# Substitutions in a minibinder against an HhH-GPD domain-containing protein

The target is an HhH-GPD domain-containing protein from Pseudonocardiaceae.

Target sequence: MGVPATDLSTLSLPGWAVPTAPRRVAVAGQAIRIRREWWQRSIASRRLPGAPPSASTLTRADVWEPGEDVFALLWRTLAWGSGSHLRQNSARLNSIERDLPRAAELLTRAAAESRRDPARAYAVLRPDRHNLIPGLGPSFFTKFLYFAGGGAPGHPCLILDRVVASALREFGWGSLHRAGPWPVDSYERYCGLLARWASEHGCAPDEVEAAIFSGRVTRPASTRM

Starting binder sequence: SEKEKKKELKKLRKKYKKLYKILKKLLKEEAKNPGNEEITAKIKAIEVEIKAVLSKIMKVLKQ

Nothing here is measured in a laboratory: the structures are predicted, and each effect is judged from the computed interface.

## Trial 1: Y20K

Y20K, in the binder's first helix, leaves predicted affinity about the same. Tyr20 only grazes target Glu97, and Lys20 makes no lasting contact with the target, although its charge would complement that glutamate. The starting sequence remains the working design.

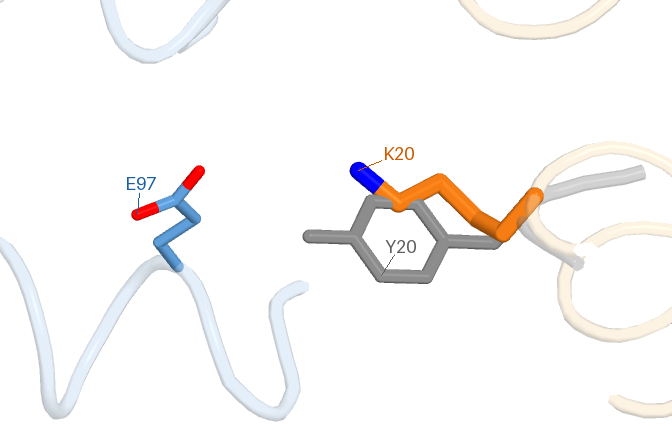
Y20K near target Glu97, with the old side chain in gray, the new one in orange and the target residue in blue. The close-ups each come from a single predicted structure, whose polar contacts are dashed; a bond that most other predictions lack is treated as absent in the text.

## Trial 2: Y20H

With Y20H at the same position, the design ranks higher. His20 has no stable target contact either, so direct interactions do not explain the gain. Elsewhere, binder Leu27 meets target Arg47, binder Met58 reaches target Val70, and binder Leu61 trades target Ala104 for Arg109. Binder Glu47 stops lying against target Arg47 but keeps their salt bridge. The benefit may come indirectly from these adjustments, and Y20H is carried forward.

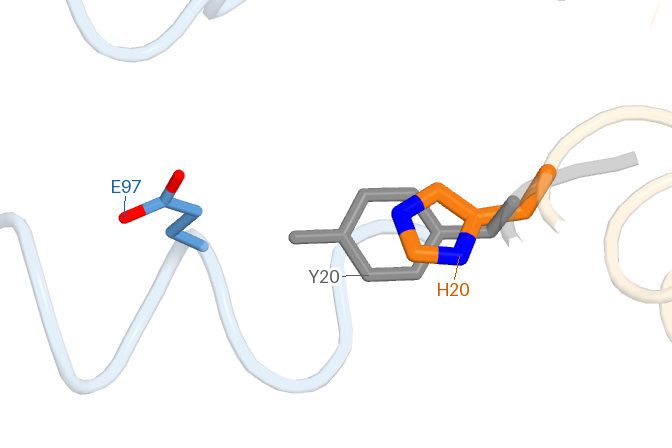
Y20H, shown with target Glu97.

## Trial 3: L61I

L61I, near the end of the second helix, is expected to enhance affinity. Ile61 rests against the same helical target residues as Leu61: Glu105, Thr108 and Arg109. Isoleucine is similarly hydrophobic but branches closer to the backbone and may fit this surface more snugly, though the unchanged contacts cannot confirm that. L61I joins Y20H in the working design.

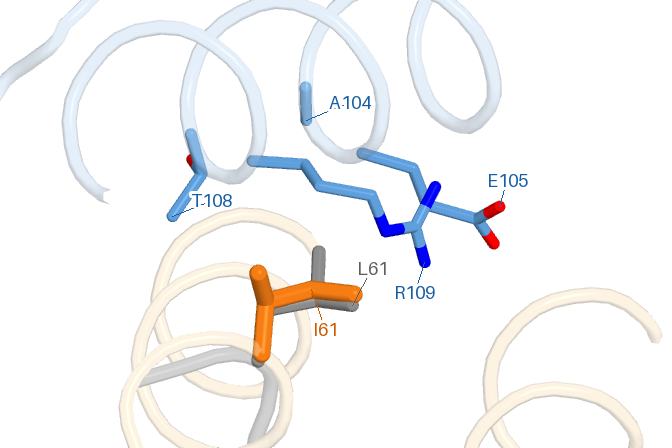
L61I beside target Ala104, Glu105, Thr108 and Arg109.

## Trial 4: I57W, K59H and I61E

Together, the second-helix substitutions I57W, K59H and I61E rank far lower. Trp57 keeps the contacts of Ile57 with target Pro101 and Glu105 and adds a hydrogen bond to the Pro101 backbone. Neither residue at position 59 engages the target. Glu61 loses target Thr108 and Arg109 and puts a negative charge beside Glu105.

The binder also shifts. Its Arg13 moves a salt bridge from target Glu105 to Asp99, its Tyr16 reaches target Asp99 and the Glu97 backbone, and its Leu54 and Met58 leave target Pro49 and Val70, respectively. Repulsion at position 61 and bulk at 57 are plausible causes that this trial cannot separate. None of the substitutions is kept.

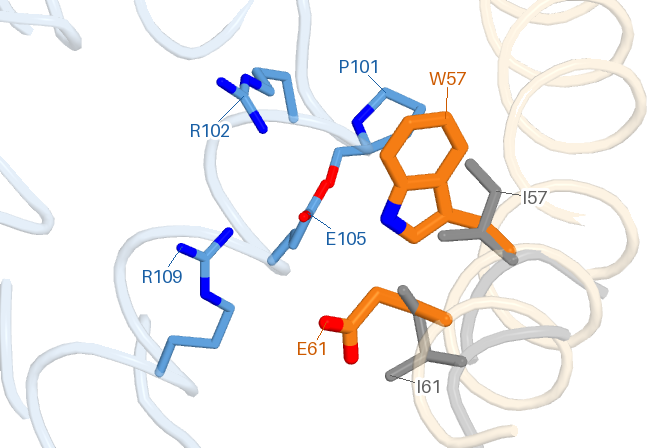
I57W and I61E with target Pro101, Arg102, Glu105 and Arg109, the old binder superimposed on the new pose.

## Trial 5: E47Q, L54E and I57L

Predicted affinity is much lower with E47Q, L54E and I57L, all in the second helix. The variant cannot be placed reliably on the target, so only the earlier contacts offer clues. Binder Glu47 pairs with target Arg47, Leu54 covers target Pro49, Leu100 and Pro101, and Ile57 touches target Pro101 and Glu105. Burying a carboxylate in the nonpolar patch is probably costly, but losing the salt bridge or reshaping position 57 may also contribute. The working design is unchanged.

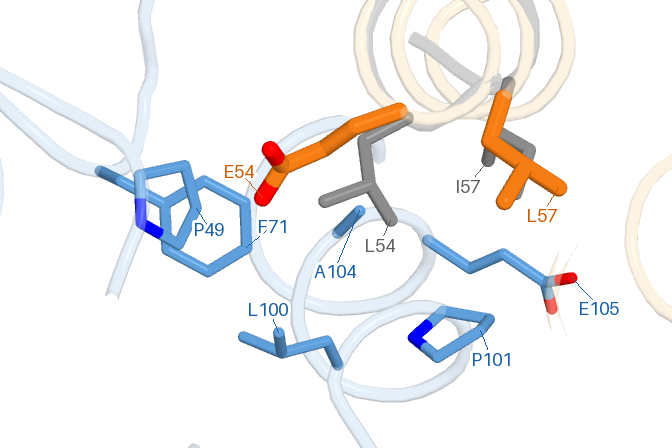
L54E and I57L overlaid on the earlier design's pose, with target Pro49, Phe71, Leu100, Pro101, Ala104 and Glu105.

## Trial 6: L9Q, L27I and E47N

The predicted effect of L9Q, L27I and E47N is negative. In the first helix, Gln9 settles against target Glu105, which Leu9 only brushes, and Ile27 preserves the contact with target Arg47. In the second, neutral Asn47 gives up the salt bridge to that arginine and scarcely reaches it. Binder Glu30 pairs with the arginine instead, while binder Met58 loses target Val70. The replacement bridge may not make up for these losses, although no single substitution can be blamed. The set is not carried forward.

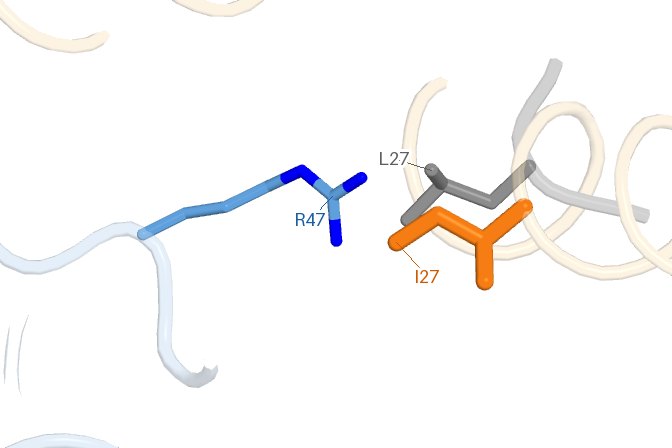
L27I next to target Arg47.

## Trial 7: Y16W

Y16W, in the first helix, is expected to reduce affinity. Tyr16 lies over target Leu100 and Pro101, and the larger indole extends to Arg98 and Asp99 as well. Binder Arg13 switches its salt bridge from target Glu105 to Asp99 and leans on Pro101 and Arg102. Meanwhile, binder Leu27 loses target Arg47, and binder Leu54 loses target Pro101. With these neighbors, accommodating the larger ring may cost more than its wider footprint returns. The working design retains Tyr16.

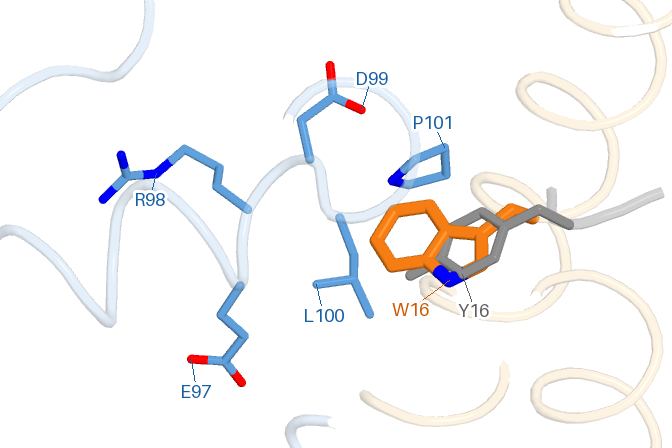
Y16W with target Glu97, Arg98, Asp99, Leu100 and Pro101.

## Trial 8: L54F

The second-helix substitution L54F ranks lower than the working design. Phe54 keeps target Pro49 and Leu100, adds Phe71 and Ala104, and leaves Pro101. Binder Arg13 gains target Pro101 and Arg102, and binder Ile61 exchanges target Arg109 for Ala104. Binder Met58 and Lys62 lose target Val70 and Thr108, respectively. An aromatic ring suits this nonpolar patch chemically, but in this sequence its bulk may disturb the end of the helix. Leu54 stays.

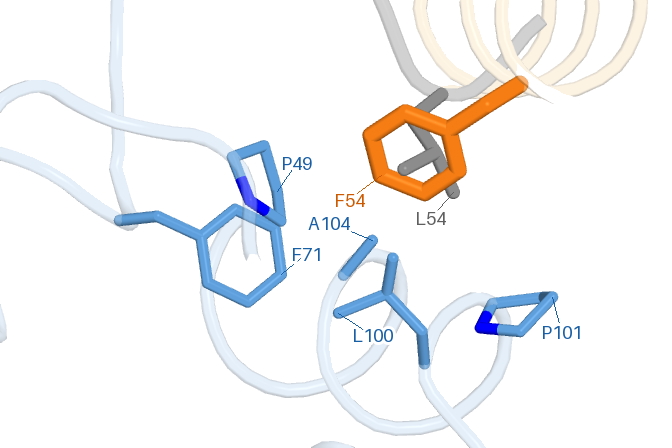
L54F among target Pro49, Phe71, Leu100, Pro101 and Ala104.

## Trial 9: R13H, Y16N and E47D

Combining R13H, Y16N and E47D is expected to hurt considerably. In the first helix, His13 touches target Pro101 but offers Glu105 a hydrogen bond in place of a salt bridge. Small, polar Asn16 retains target Pro101 and loses Leu100. Binder Asp47 still pairs with target Arg47, though binder Leu27 no longer touches that arginine. Weaker charge pairing at position 13 and less nonpolar cover at 16 are likely contributors. The combination is set aside.

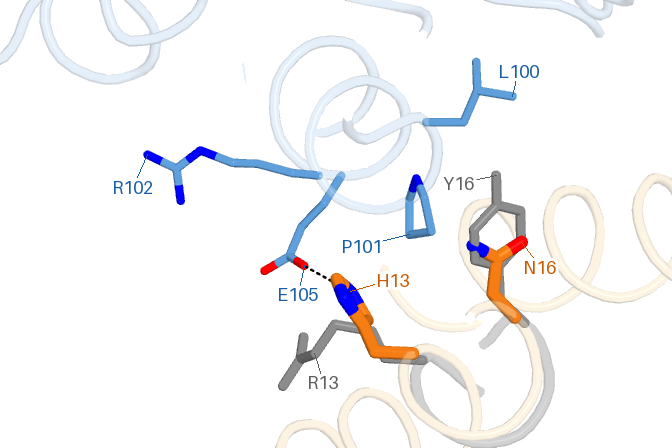
R13H and Y16N facing target Leu100, Pro101, Arg102 and Glu105.

## Trial 10: E47D

On its own, E47D has an essentially neutral predicted effect. The shorter acid maintains the salt bridge to target Arg47, a loop residue, while binder Leu27 again loses its contact there. Charge thus appears to matter more than length at binder position 47, and the drop in trial 9 more likely stems from R13H, Y16N or both. The working design keeps Glu47.

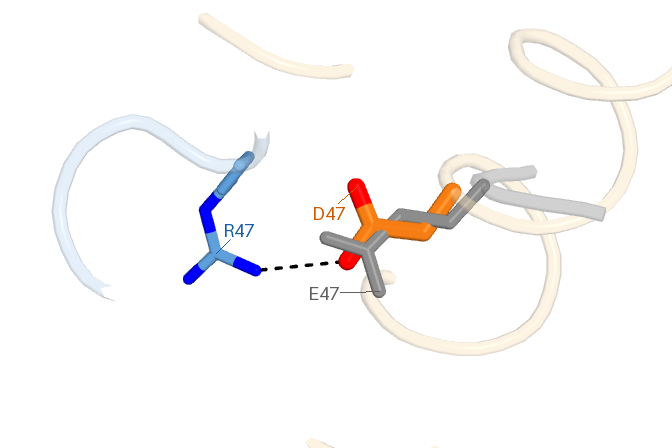
E47D opposite target Arg47.

## Trial 11: K24Q

K24Q, in the first helix, ranks about level with the working design. Neither Lys24 nor Gln24 holds a persistent target contact here, which is consistent with the charge being dispensable in this sequence. The substitution is not adopted.

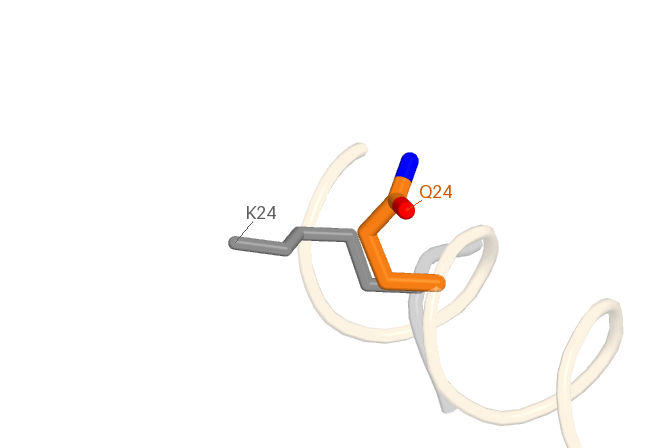
K24Q, with no target residue near enough to be drawn.

## Trial 12: Y16F, I57K and M58R

The predicted effect of Y16F, I57K and M58R is strongly negative. No dependable arrangement of the complex emerges, so the new contacts are unknown. In the working design, Tyr16 covers target Leu100 and Pro101, Ile57 meets target Pro101 and Glu105, and Met58 lies against target Val70, Phe71 and Thr108. Placing adjacent positive charges on this largely nonpolar surface seems more disruptive than removing the tyrosine hydroxyl, but the effects are not isolated. All three substitutions are dropped.

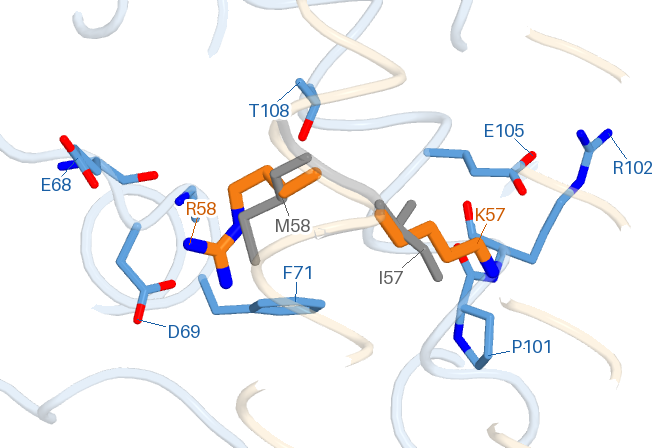
M58R and I57K overlaid on the earlier design's pose, with target residues including Val70, Phe71, Pro101, Glu105 and Thr108.

## Trial 13: L27R, E30D and K59R

A variant carrying L27R, E30D and K59R ranks far lower. Late in the first helix, Arg27 replaces leucine's nonpolar contact with target Arg47 by a nearby positive charge. Asp30 loses the faint contact of Glu30 with the same arginine, and position 59 still has no regular partner. Repulsion between the arginines is the most evident explanation, though L27R is not tested alone. The working design stands.

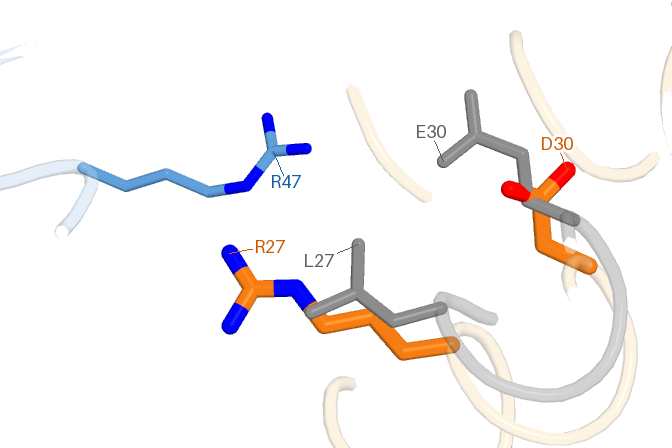
L27R and E30D around target Arg47.

## Trial 14: L9E, R13K and I61Y

L9E, R13K and I61Y are together expected to reduce affinity sharply. Glu9 brings a negative charge against target Glu105, where leucine makes only a glancing contact. Lys13 preserves the salt bridge to Glu105 and touches target Pro101. Tyr61 meets target Glu105, Thr108 and Arg109, as isoleucine does, and binder Met58 gains target Asp69. Since the contacts largely survive, repulsion at position 9 or a poorer fit at 13 or 61 may be responsible. None is retained.

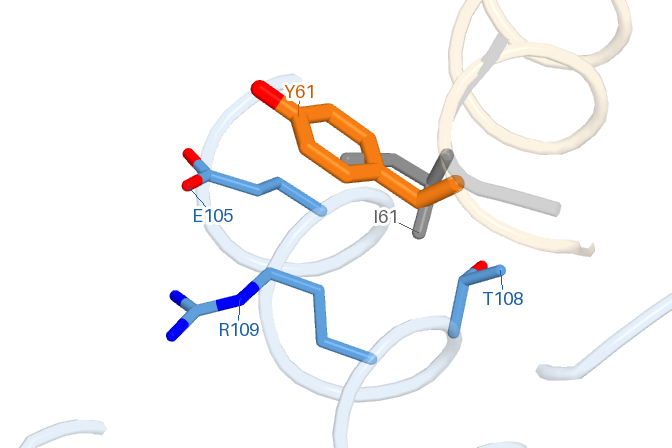
I61Y against target Glu105, Thr108 and Arg109.

## Trial 15: Y16W, L54F and I57V

With Y16W, L54F and I57V, predicted affinity is higher. The aromatic residues repeat their individual contacts: Trp16 spans target Arg98 through Pro101, and Phe54 meets target Pro49, Phe71, Leu100 and Ala104. The smaller Val57 keeps target Pro101 and releases Glu105. Binder Arg13 moves its salt bridge from target Glu105 to Asp99 and lies along Pro101 and Arg102, while binder Met58 and Ile61 lose target Val70 and Arg109, respectively.

Y16W and L54F each rank lower alone, so their effects depend on context. Valine may make room for the larger rings, or the rings may complement each other; I57V is never tested separately. All three enter the working design.

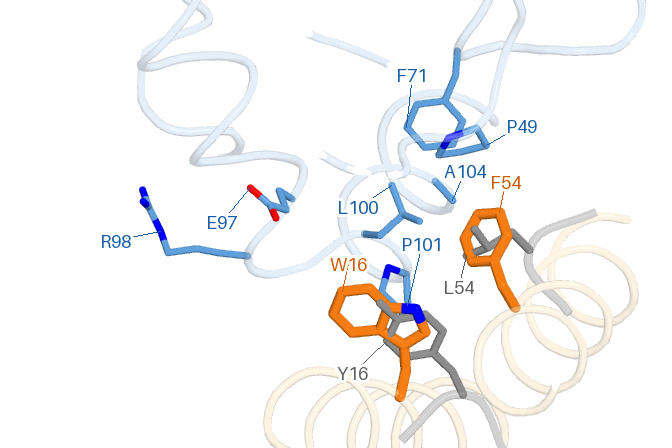
L54F and Y16W with target Pro49, Phe71, Glu97, Arg98, Leu100, Pro101 and Ala104.

## Final design: Y16W, Y20H, L54F, I57V and L61I

The design from trial 15 is the best overall. It ranks far higher than the starting binder, and its interface is predicted with confidence.

Final binder sequence: SEKEKKKELKKLRKKWKKLHKILKKLLKEEAKNPGNEEITAKIKAIEVEIKAVFSKVMKVIKQ

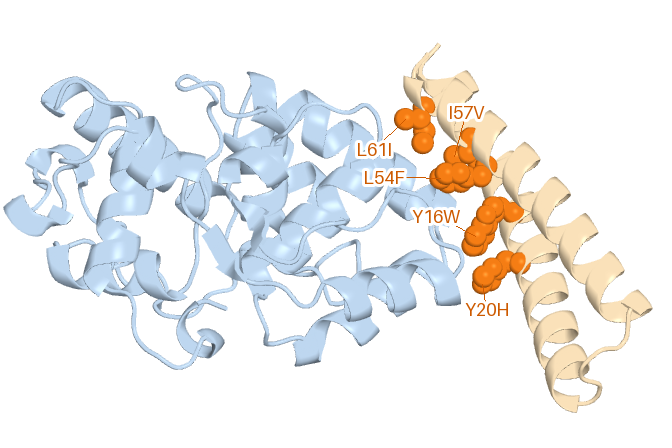
The whole final complex, with the target in pale blue, the binder in pale orange and side chains that differ from the start as orange spheres.

## What the predictions favor

The predictions favor hydrophobic cover over target Leu100 and Pro101 and the adjoining Pro49, Phe71 and Ala104. Binder positions 16, 54 and 57 supply it, and are best chosen as a group: tryptophan and phenylalanine are favored together alongside a small valine, whereas either ring alone is disfavored with Ile57. At binder position 61, isoleucine is preferred to leucine against target Glu105 and Thr108. Histidine is favored at position 20, for unclear reasons, and touches target Glu97 in the final model.

Complementary charges surround this core. Target Arg47 appears best served by an acid of either length at binder position 47 and a nonpolar residue at 27. Binder Arg13 pairs with target Glu105 or Asp99, depending on its neighbors. In the final model, binder Lys17 also pairs with target Asp99 and binder Lys24 with target Glu97, although the value of these bridges is untested.

The changes to avoid are inferred from combined substitutions. They are charges at core positions 54 and 57 or neighboring 58, a small polar residue at 16, a neutral amide at 47, acids at 9 or 61 beside target Glu105, and a positive charge at 27 beside target Arg47.